# Exploring a minibinder for a YbjN domain-containing protein

Our target is a YbjN domain-containing protein from Fusobacteriales.

Target sequence: MVKIRKVEEKNLEEVLLENGYLVEKKEGIYFVKFKEFDAKAVMLEEGETLFVQVDLVGVDDLHNDVALYKKLLDLNTEILPVSIAIDSTDKGNQRLVINESLEIENLDENELLKVFDTIDMSFGKIFNLLKEYKK

Starting binder: MTIAERYALGIRYAEAGEYQKALKIFVELVQEVPDNPDYRELKEILRRLIFMVAREILGYAKNSPIDRHFNQ

Predicted complex (target, then binder):
């Protein structure tokens, strides 16, 4: 979660809500619902960093083709500041994700919104590519 | 159990896919040994486990966002 100072905590969540992103807390974890796609981000503060991750699909549910990964790497140049990555926390359950992190010190509204707006705008292209390789 | 034994248990839970059990252990350990260099990776492990637990809460292991999108 965003690091707690009473006023600053409400500022980040309020910014997202005012711009059409529903923020929910479930089992101690913060989720952000996007405007146009039925997907949610996890938003987590650790130390001086705000982490944002969107889980997309299991790597094992995709055809493992070099062409897919070349297209994903190429796509990363078009979706800045976020990136598509593999989360290998559990090597038996690797996930394809969208990742970004932001420094909390002096974080402004435009920096925060750019992350979520970019993800929201990128879902269509990402999902269409992944559909081509889905098992 | 010692701190080292609990750390090893947490790792075994994570490798077995028992992410909530692993998470509980590492939440406790981070509070007990916050700046010990033998355990400096605890905060990263905790963060990564929170993402795995979040997937379970959302149901994405069984019905990923890509599946939801193309089925509706």
């Amino acid at each position: 979660m965003v690091k707690i100072r009473k006023v600053e905590e409400k500022n980040l969540e309020e910014v997202l809500l005012e711009n059409g992103y529903l923020v929910e807390k479930k089992e101690g974890i913060y989720f952000v619902k996007f405007k146009e796609f039925d997907a949610k981000a996890v938003m987590l503060e650790e130390g001086e960093t705000l982490f944002v991750q969107v889980d997309l699909v299991g790597v094992d549910d995709l055809h493992n083709d070099v062409a897919l990964y070349k297209k994903l790497l190429d796509l990363n140049t078009e979706i800045l500041p976020v990136s598509i990555a593999i989360d290998s926390t559990d090597k038996g359950n690797q996930r394809l994700v969208i990742n970004e992190s932001l420094e909390i010190e002096n974080l402004d509204e435009n920096e925060l919104l750019k992350v979520f707006d970019t993800i929201d705008m990128s879902f269509g292209k990402i999902f269409n590519l992944l559909k081509e390789y889905k098992k | 159990m010692t701190i080292a034994e609990r750390y090893a248990l947490g790792i075994r839970y994570a490798e077995a896919g028992e992410y909530q059990k692993a998470l509980k252990i590492f939440v406790e350990l981070v509070q007990e040994v916050p700046d010990n260099p033998d355990y400096r990776e605890l905060k990263e492990i905790l963060r990564r486990l929170i993402f795995m637990v979040a997937r379970e809460i959302l149901g994405y292991a069984k019905n990923s966002p890509i599946d939801r999108h193309f089925n509706q």

Every structure and every change in binding here comes from computation, not experiment.

## 1. E15D, E44S, L58R

After E15D, E44S and L58R, the binder is predicted to lose much of its affinity, and it finds no reliable bound position. Binder E15 and E44 only graze the target, whereas L58, on helix 3, rests against target F31 and K40. So we might suspect the arginine, which puts positive charge beside a lysine. We keep the starting design.

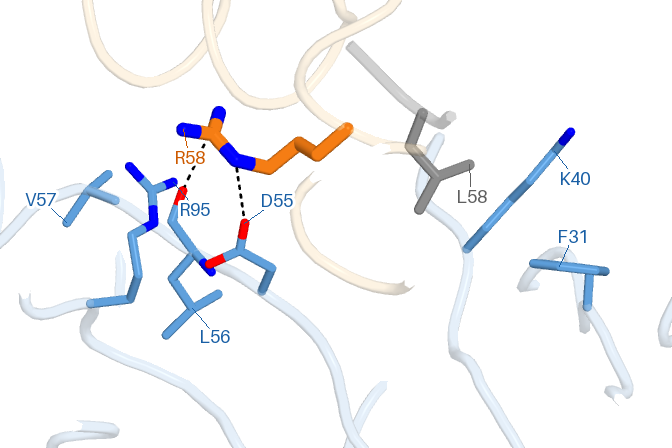
L58R, with the old side chain gray, the new one orange, and target residues including F31 and K40 blue. Here and below, any dashes link polar atoms that lie close in one sampled model; the text follows the consensus of the predictions, so the two can differ.

## 2. R47F, R48L, R68N

The predicted outcome of R47F, R48L and R68N is a loss of binding. On helix 3, the new side chains still pack, but position 47 gives up its salt bridge to target E46, and 48 its hydrogen bond to target T89. Position 68 stays peripheral. Packing alone apparently cannot replace those polar interactions.

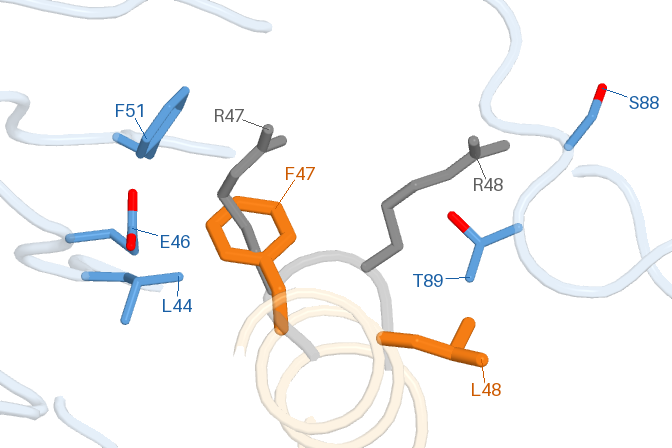
R47F and R48L beside target L44, E46, F51 and T89.

## 3. K43Y, R47K, A54W

For K43Y, R47K and A54W, the computed outlook is strongly negative, with no convincing complex. Consider binder A54, which sits against target I29, F31 and V42. Tryptophan probably cannot fit there, although its companion mutations, both near target E46, may contribute.

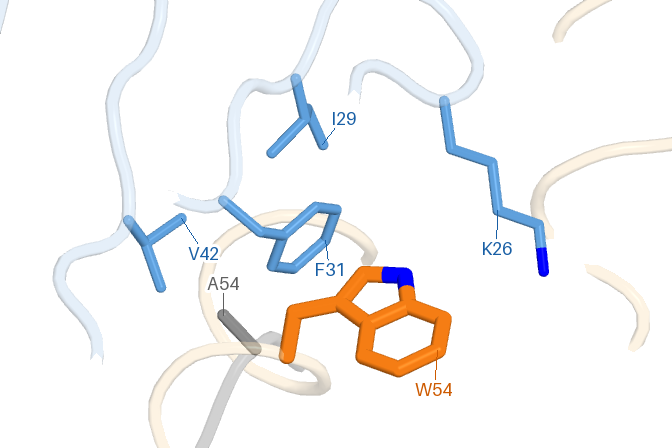
A54W among target K26, I29, F31 and V42.

## 4. Y19F, L58T, H69A

With Y19F, L58T and H69A, predicted binding heads downward. Without its hydroxyl, binder position 19 cannot hydrogen-bond to target D90 and N93. Meanwhile, T58 no longer reaches target K40, and A69 lets go of target F37. Each mutation removes something, so we cannot single one out.

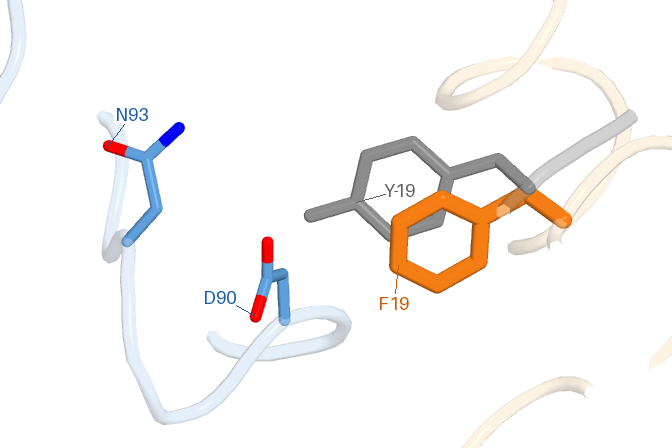
Y19F beside target D90 and N93.

## 5. R47E, R55H

After R47E and R55H, we expect a large loss of affinity, and no dependable binding geometry emerges. Binder R55 normally forms salt bridges with target D55 and D87 and a hydrogen bond with target Q53. Histidine, shorter and mostly neutral, seems a poor substitute, while E47 would likely repel target E46.

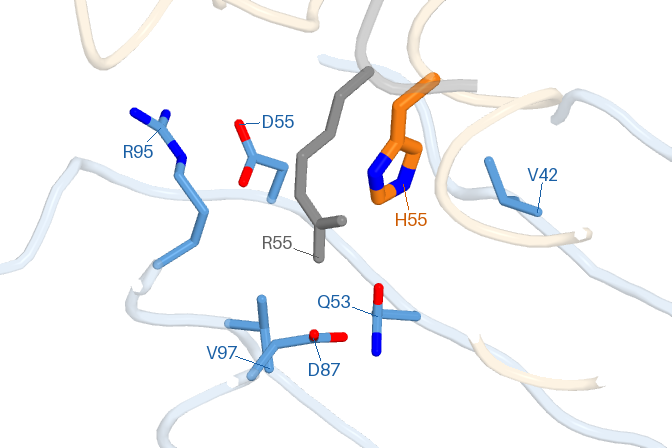
R55H among target Q53, D55, D87 and R95.

## 6. Y60E, P65G, D67G

The modelled result of Y60E, P65G and D67G is weaker binding. Binder loop position 60 disengages from target K40, D55 and R95. In helix 4, we lose the proline's packing against target D55 and L56 and the aspartate's salt bridge to target K134. The glycines may also loosen that helix.

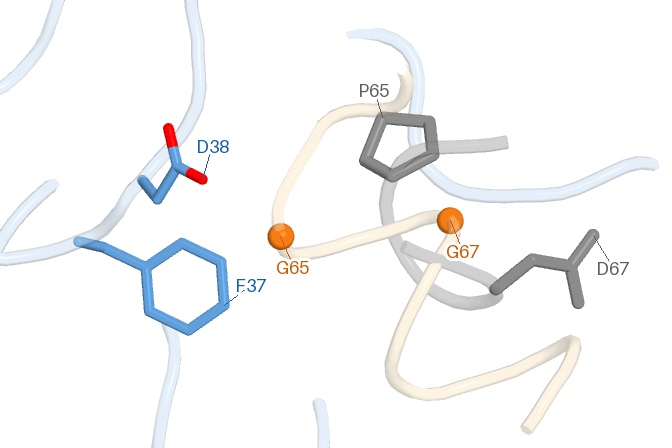
P65G and D67G near target F37 and D38, with the old binder overlaid on the new pose.

## 7. L58G

For L58G, the predicted binding outlook is positive. Why would removing a side chain help? Contact with target F31 and K40 fades, and binder Y19 leaves target D90 and N93. But on helix 2, L23 now meets target E27 and I29, and V27 also reaches I29. Removing bulk seems to let the binder settle differently. This becomes the best design so far.

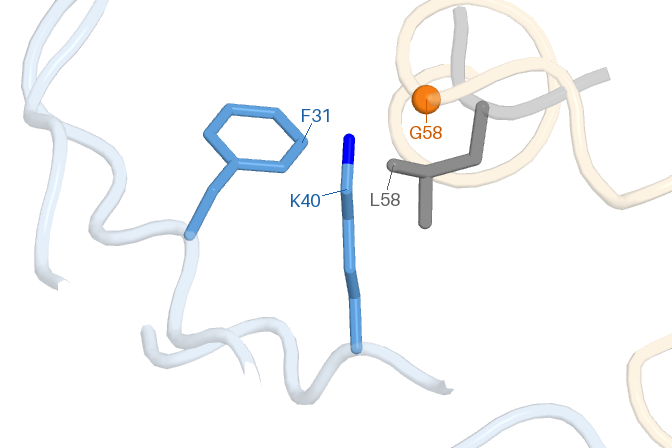
L58G beside target F31 and K40.

## 8. K43A, I57V

With K43A and I57V, modelled binding turns sharply downward. Binder K43 now forms a salt bridge with target E46, which alanine cannot keep, and V57 loses the isoleucine's faint contact with target F31. The binder shifts, pulling L23 and V27 off target I29. Either mutation could be responsible.

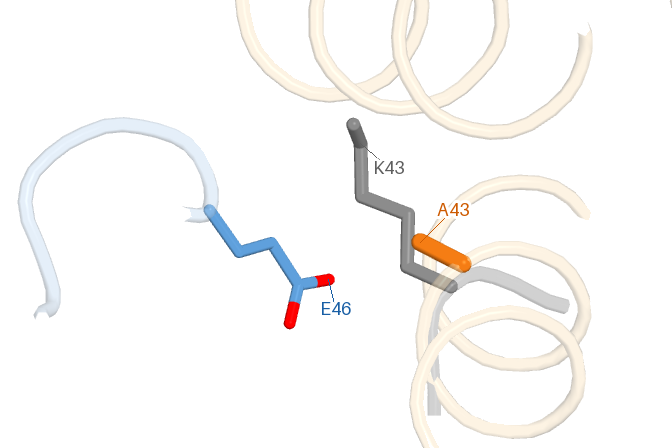
K43A beside target E46.

## 9. Y60D, I66L

After Y60D and I66L, the binder is predicted to gain affinity. In the loop, D60 forms a salt bridge with target K40 and a backbone hydrogen bond to target R95, despite sitting near the negative target D55. On helix 4, L66 keeps its hydrophobic target partners, V57, F127 and L130, and adds packing against K134 and a backbone hydrogen bond with L56. Either could help, and we carry both forward.

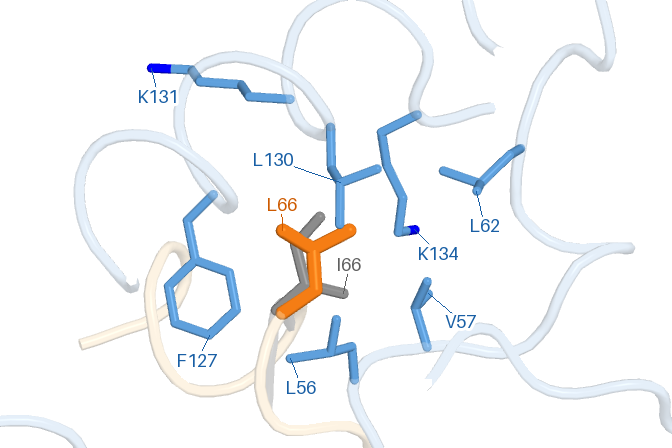
I66L among target L56, V57, F127, L130 and K134.

## 10. V27S, R48T, S64Y

The expected outcome of V27S, R48T and S64Y is a large loss of binding. Binder S27 finds a hydrogen bond to the backbone of target E27, but T48 loses one to target T89, and Y64 comes away from target V57. Perhaps the loop struggles to accommodate an aromatic ring.

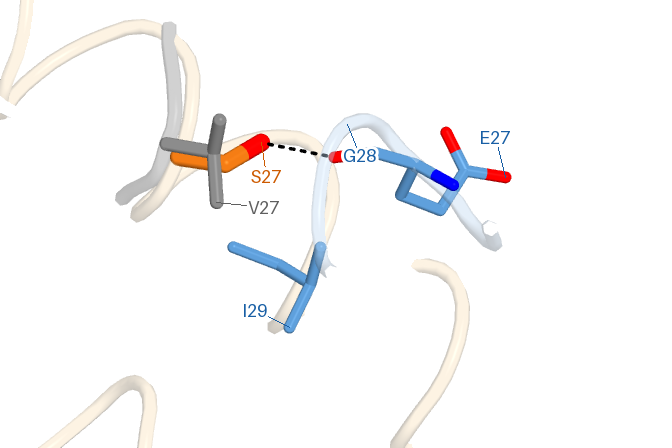
V27S beside target E27, G28 and I29.

## 11. Q20H, V30R, K43R

For Q20H, V30R and K43R, the binding forecast is negative. Binder H20 remains marginal, while R30 adds packing against target L44 and a hydrogen bond to the backbone of target E45. However, R43 drops the salt bridge to target E46, and binder Q31 and R48 lose hydrogen bonds. Notice that preserving a charge need not preserve its interaction.

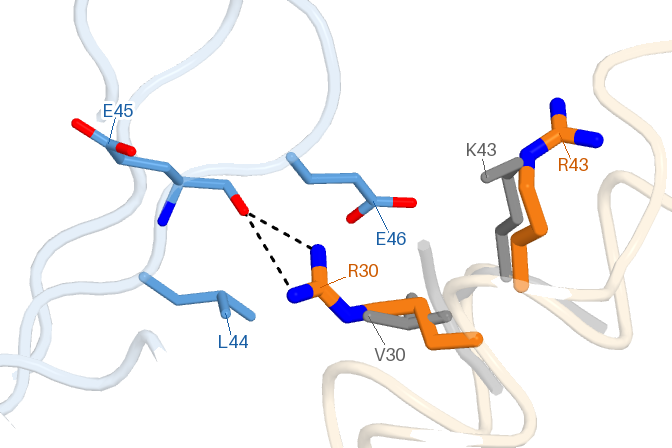
V30R and K43R beside target L44, E45 and E46.

## 12. I57T

With I57T alone, predicted binding falls steeply. The smaller, polar threonine loses the isoleucine's hold on target F31. Binder L23 and V27 also give up contacts along target E27 to I29, while Y19 returns to target D90 and N93. I57 may therefore help orient the whole binder.

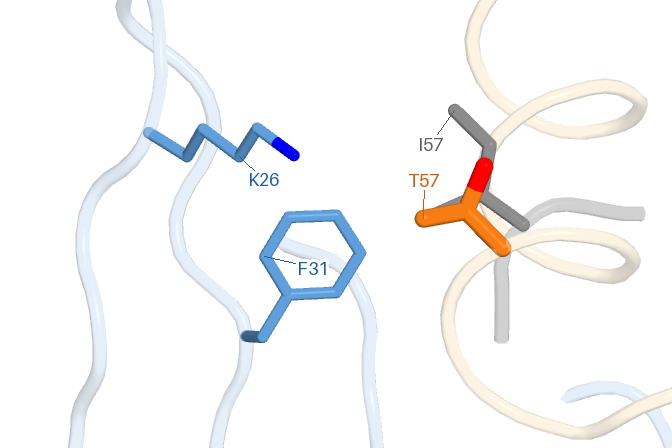
I57T beside target K26 and F31.

## 13. D60Y, A61G, F70I

After D60Y, A61G and F70I, computed affinity lies far below the best design so far. Restoring tyrosine removes the salt bridge to target K40, G61 makes no lasting contact, and I70 trades target F127 for K134. Helix 2 again slips from target E27 to I29, possibly because the altered loop holds the binder less firmly.

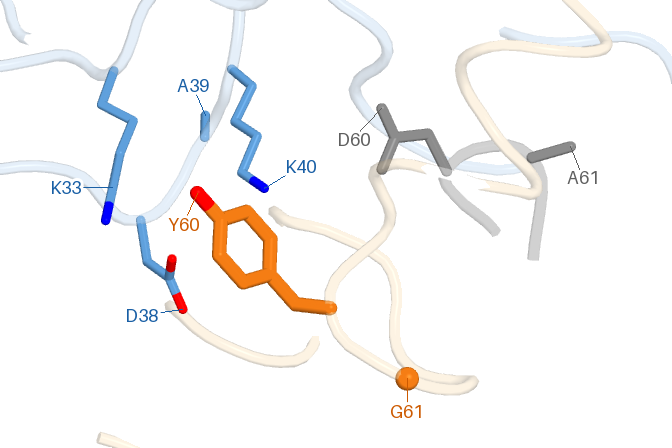
D60Y and A61G near target D38, A39 and K40, with the old binder overlaid on the new pose.

## 14. I57V, G58S

The predicted outcome of I57V and G58S is much weaker binding. Binder V57 only brushes target F31, S58 loses the glycine's backbone hydrogen bond to target K40, and helix 2 slips again. Given mutant 12, shortening I57 is a plausible cause, though this pair cannot prove it.

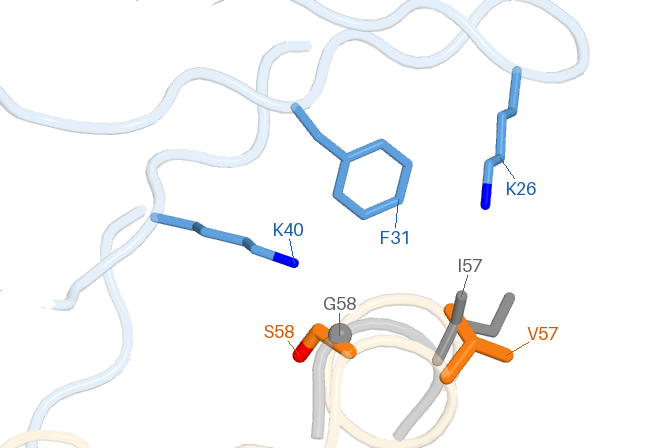
I57V and G58S beside target K26, F31 and K40.

## 15. A54G

For A54G, the modelled outlook is negative. Removing just a methyl group largely undoes the packing against target F31 and V42, and binder D60 loses contact with target D55 and R95. Alanine appears to fill a small hydrophobic space.

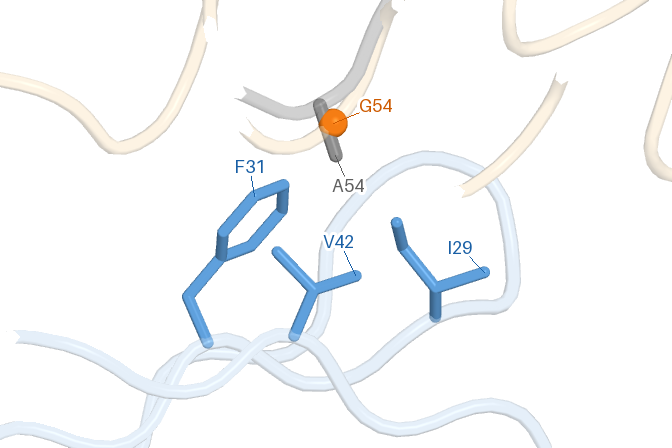
A54G beside target I29, F31 and V42.

## 16. Q20E, S64W, R68H

With Q20E, S64W and R68H, the expected direction of binding is downward. Binder E20 gains a salt bridge to target K26, but H68 abandons the arginine's salt bridge and hydrogen bond with target D38. W64 moves from target V57 to L56, and neighboring binder residues lose contacts, again suggesting too much bulk in the loop.

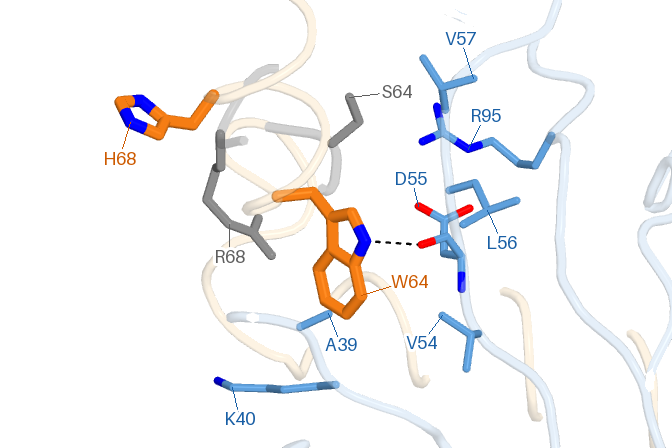
S64W and R68H near target K40, D55, L56 and V57.

## 17. K43R, R47Q, A54E

After K43R, R47Q and A54E, predicted affinity drops greatly, leaving no trustworthy complex to inspect. Glutamate would force bulk and charge against the hydrophobic target F31 and V42. The other mutations may also disturb the salt bridge to target E46 and the packing against target L44 and F51.

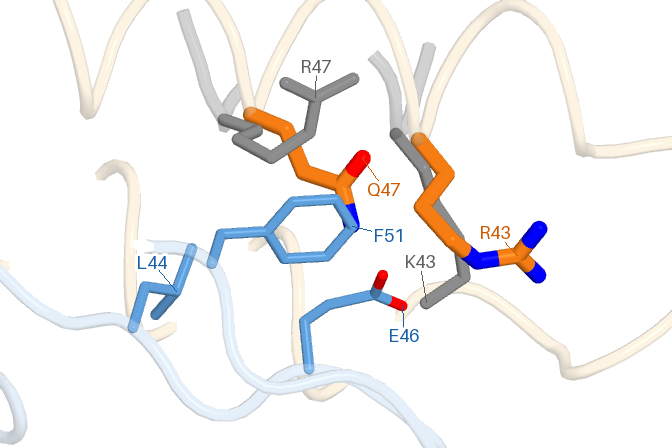
R47Q and K43R beside target L44, E46 and F51, with the mutant overlaid on the earlier pose.

## 18. Q20E, G58S, F70I

The computed outcome of Q20E, G58S and F70I is a gain in binding. Binder E20 pairs with target K26 despite the nearby target E27, S58 rests against target F31, and I70 lies along target K131 and K134. Each mutation appears earlier in a losing combination, so a group's result says little about its members. We keep all three without crediting any one.

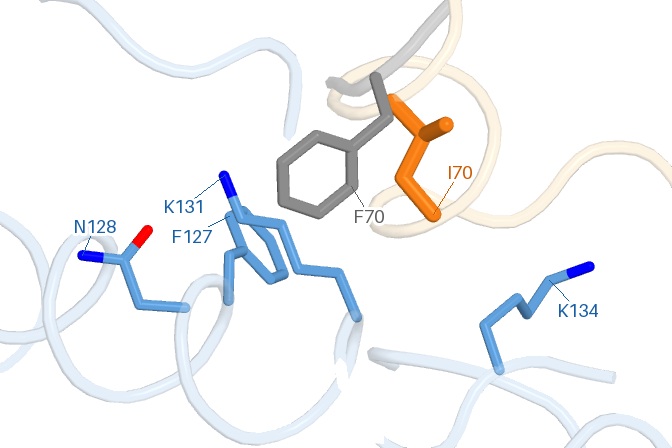
F70I beside target F127, K131 and K134.

## What this target wants

Mutant 18 is our best design overall, predicted to bind far better than the start. It carries Q20E, L58S, Y60D, I66L and F70I.

Final binder: MTIAERYALGIRYAEAGEYEKALKIFVELVQEVPDNPDYRELKEILRRLIFMVAREISGDAKNSPLDRHINQ

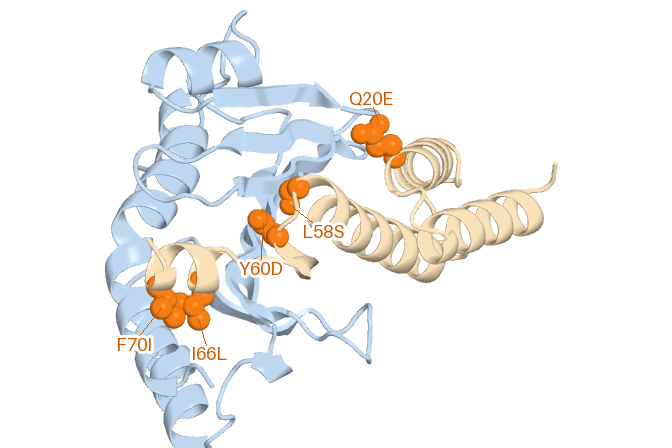
The final complex, with the target pale blue, the binder pale orange, and side chains that differ from the start as orange spheres.

The predictions favor a hydrophobic face on binder helix 3, where I50, F51 and A54 cover target I29, F31, V42 and L44. Our clearest lessons come from single mutations: keep alanine at 54, make 58 small, and keep isoleucine at 57, although the final contacts do not explain its importance.

Around that core, the evidence comes from combined mutations and favors complementary charges. Binder K43 and R47 face target E46, R55 faces target D55 and D87, and R68 faces target D38. Acidic binder residues at 20 and 67 meet target K26 and K134. The preferred models also have aspartate at binder position 60, L23 against target E27 and I29, and L66 against target V57, F127 and L130.

Finally, the predictions argue against bulk or charge at binder position 54, shortening 57, large aromatics at 64, and removing the charged partners of the target's acidic residues.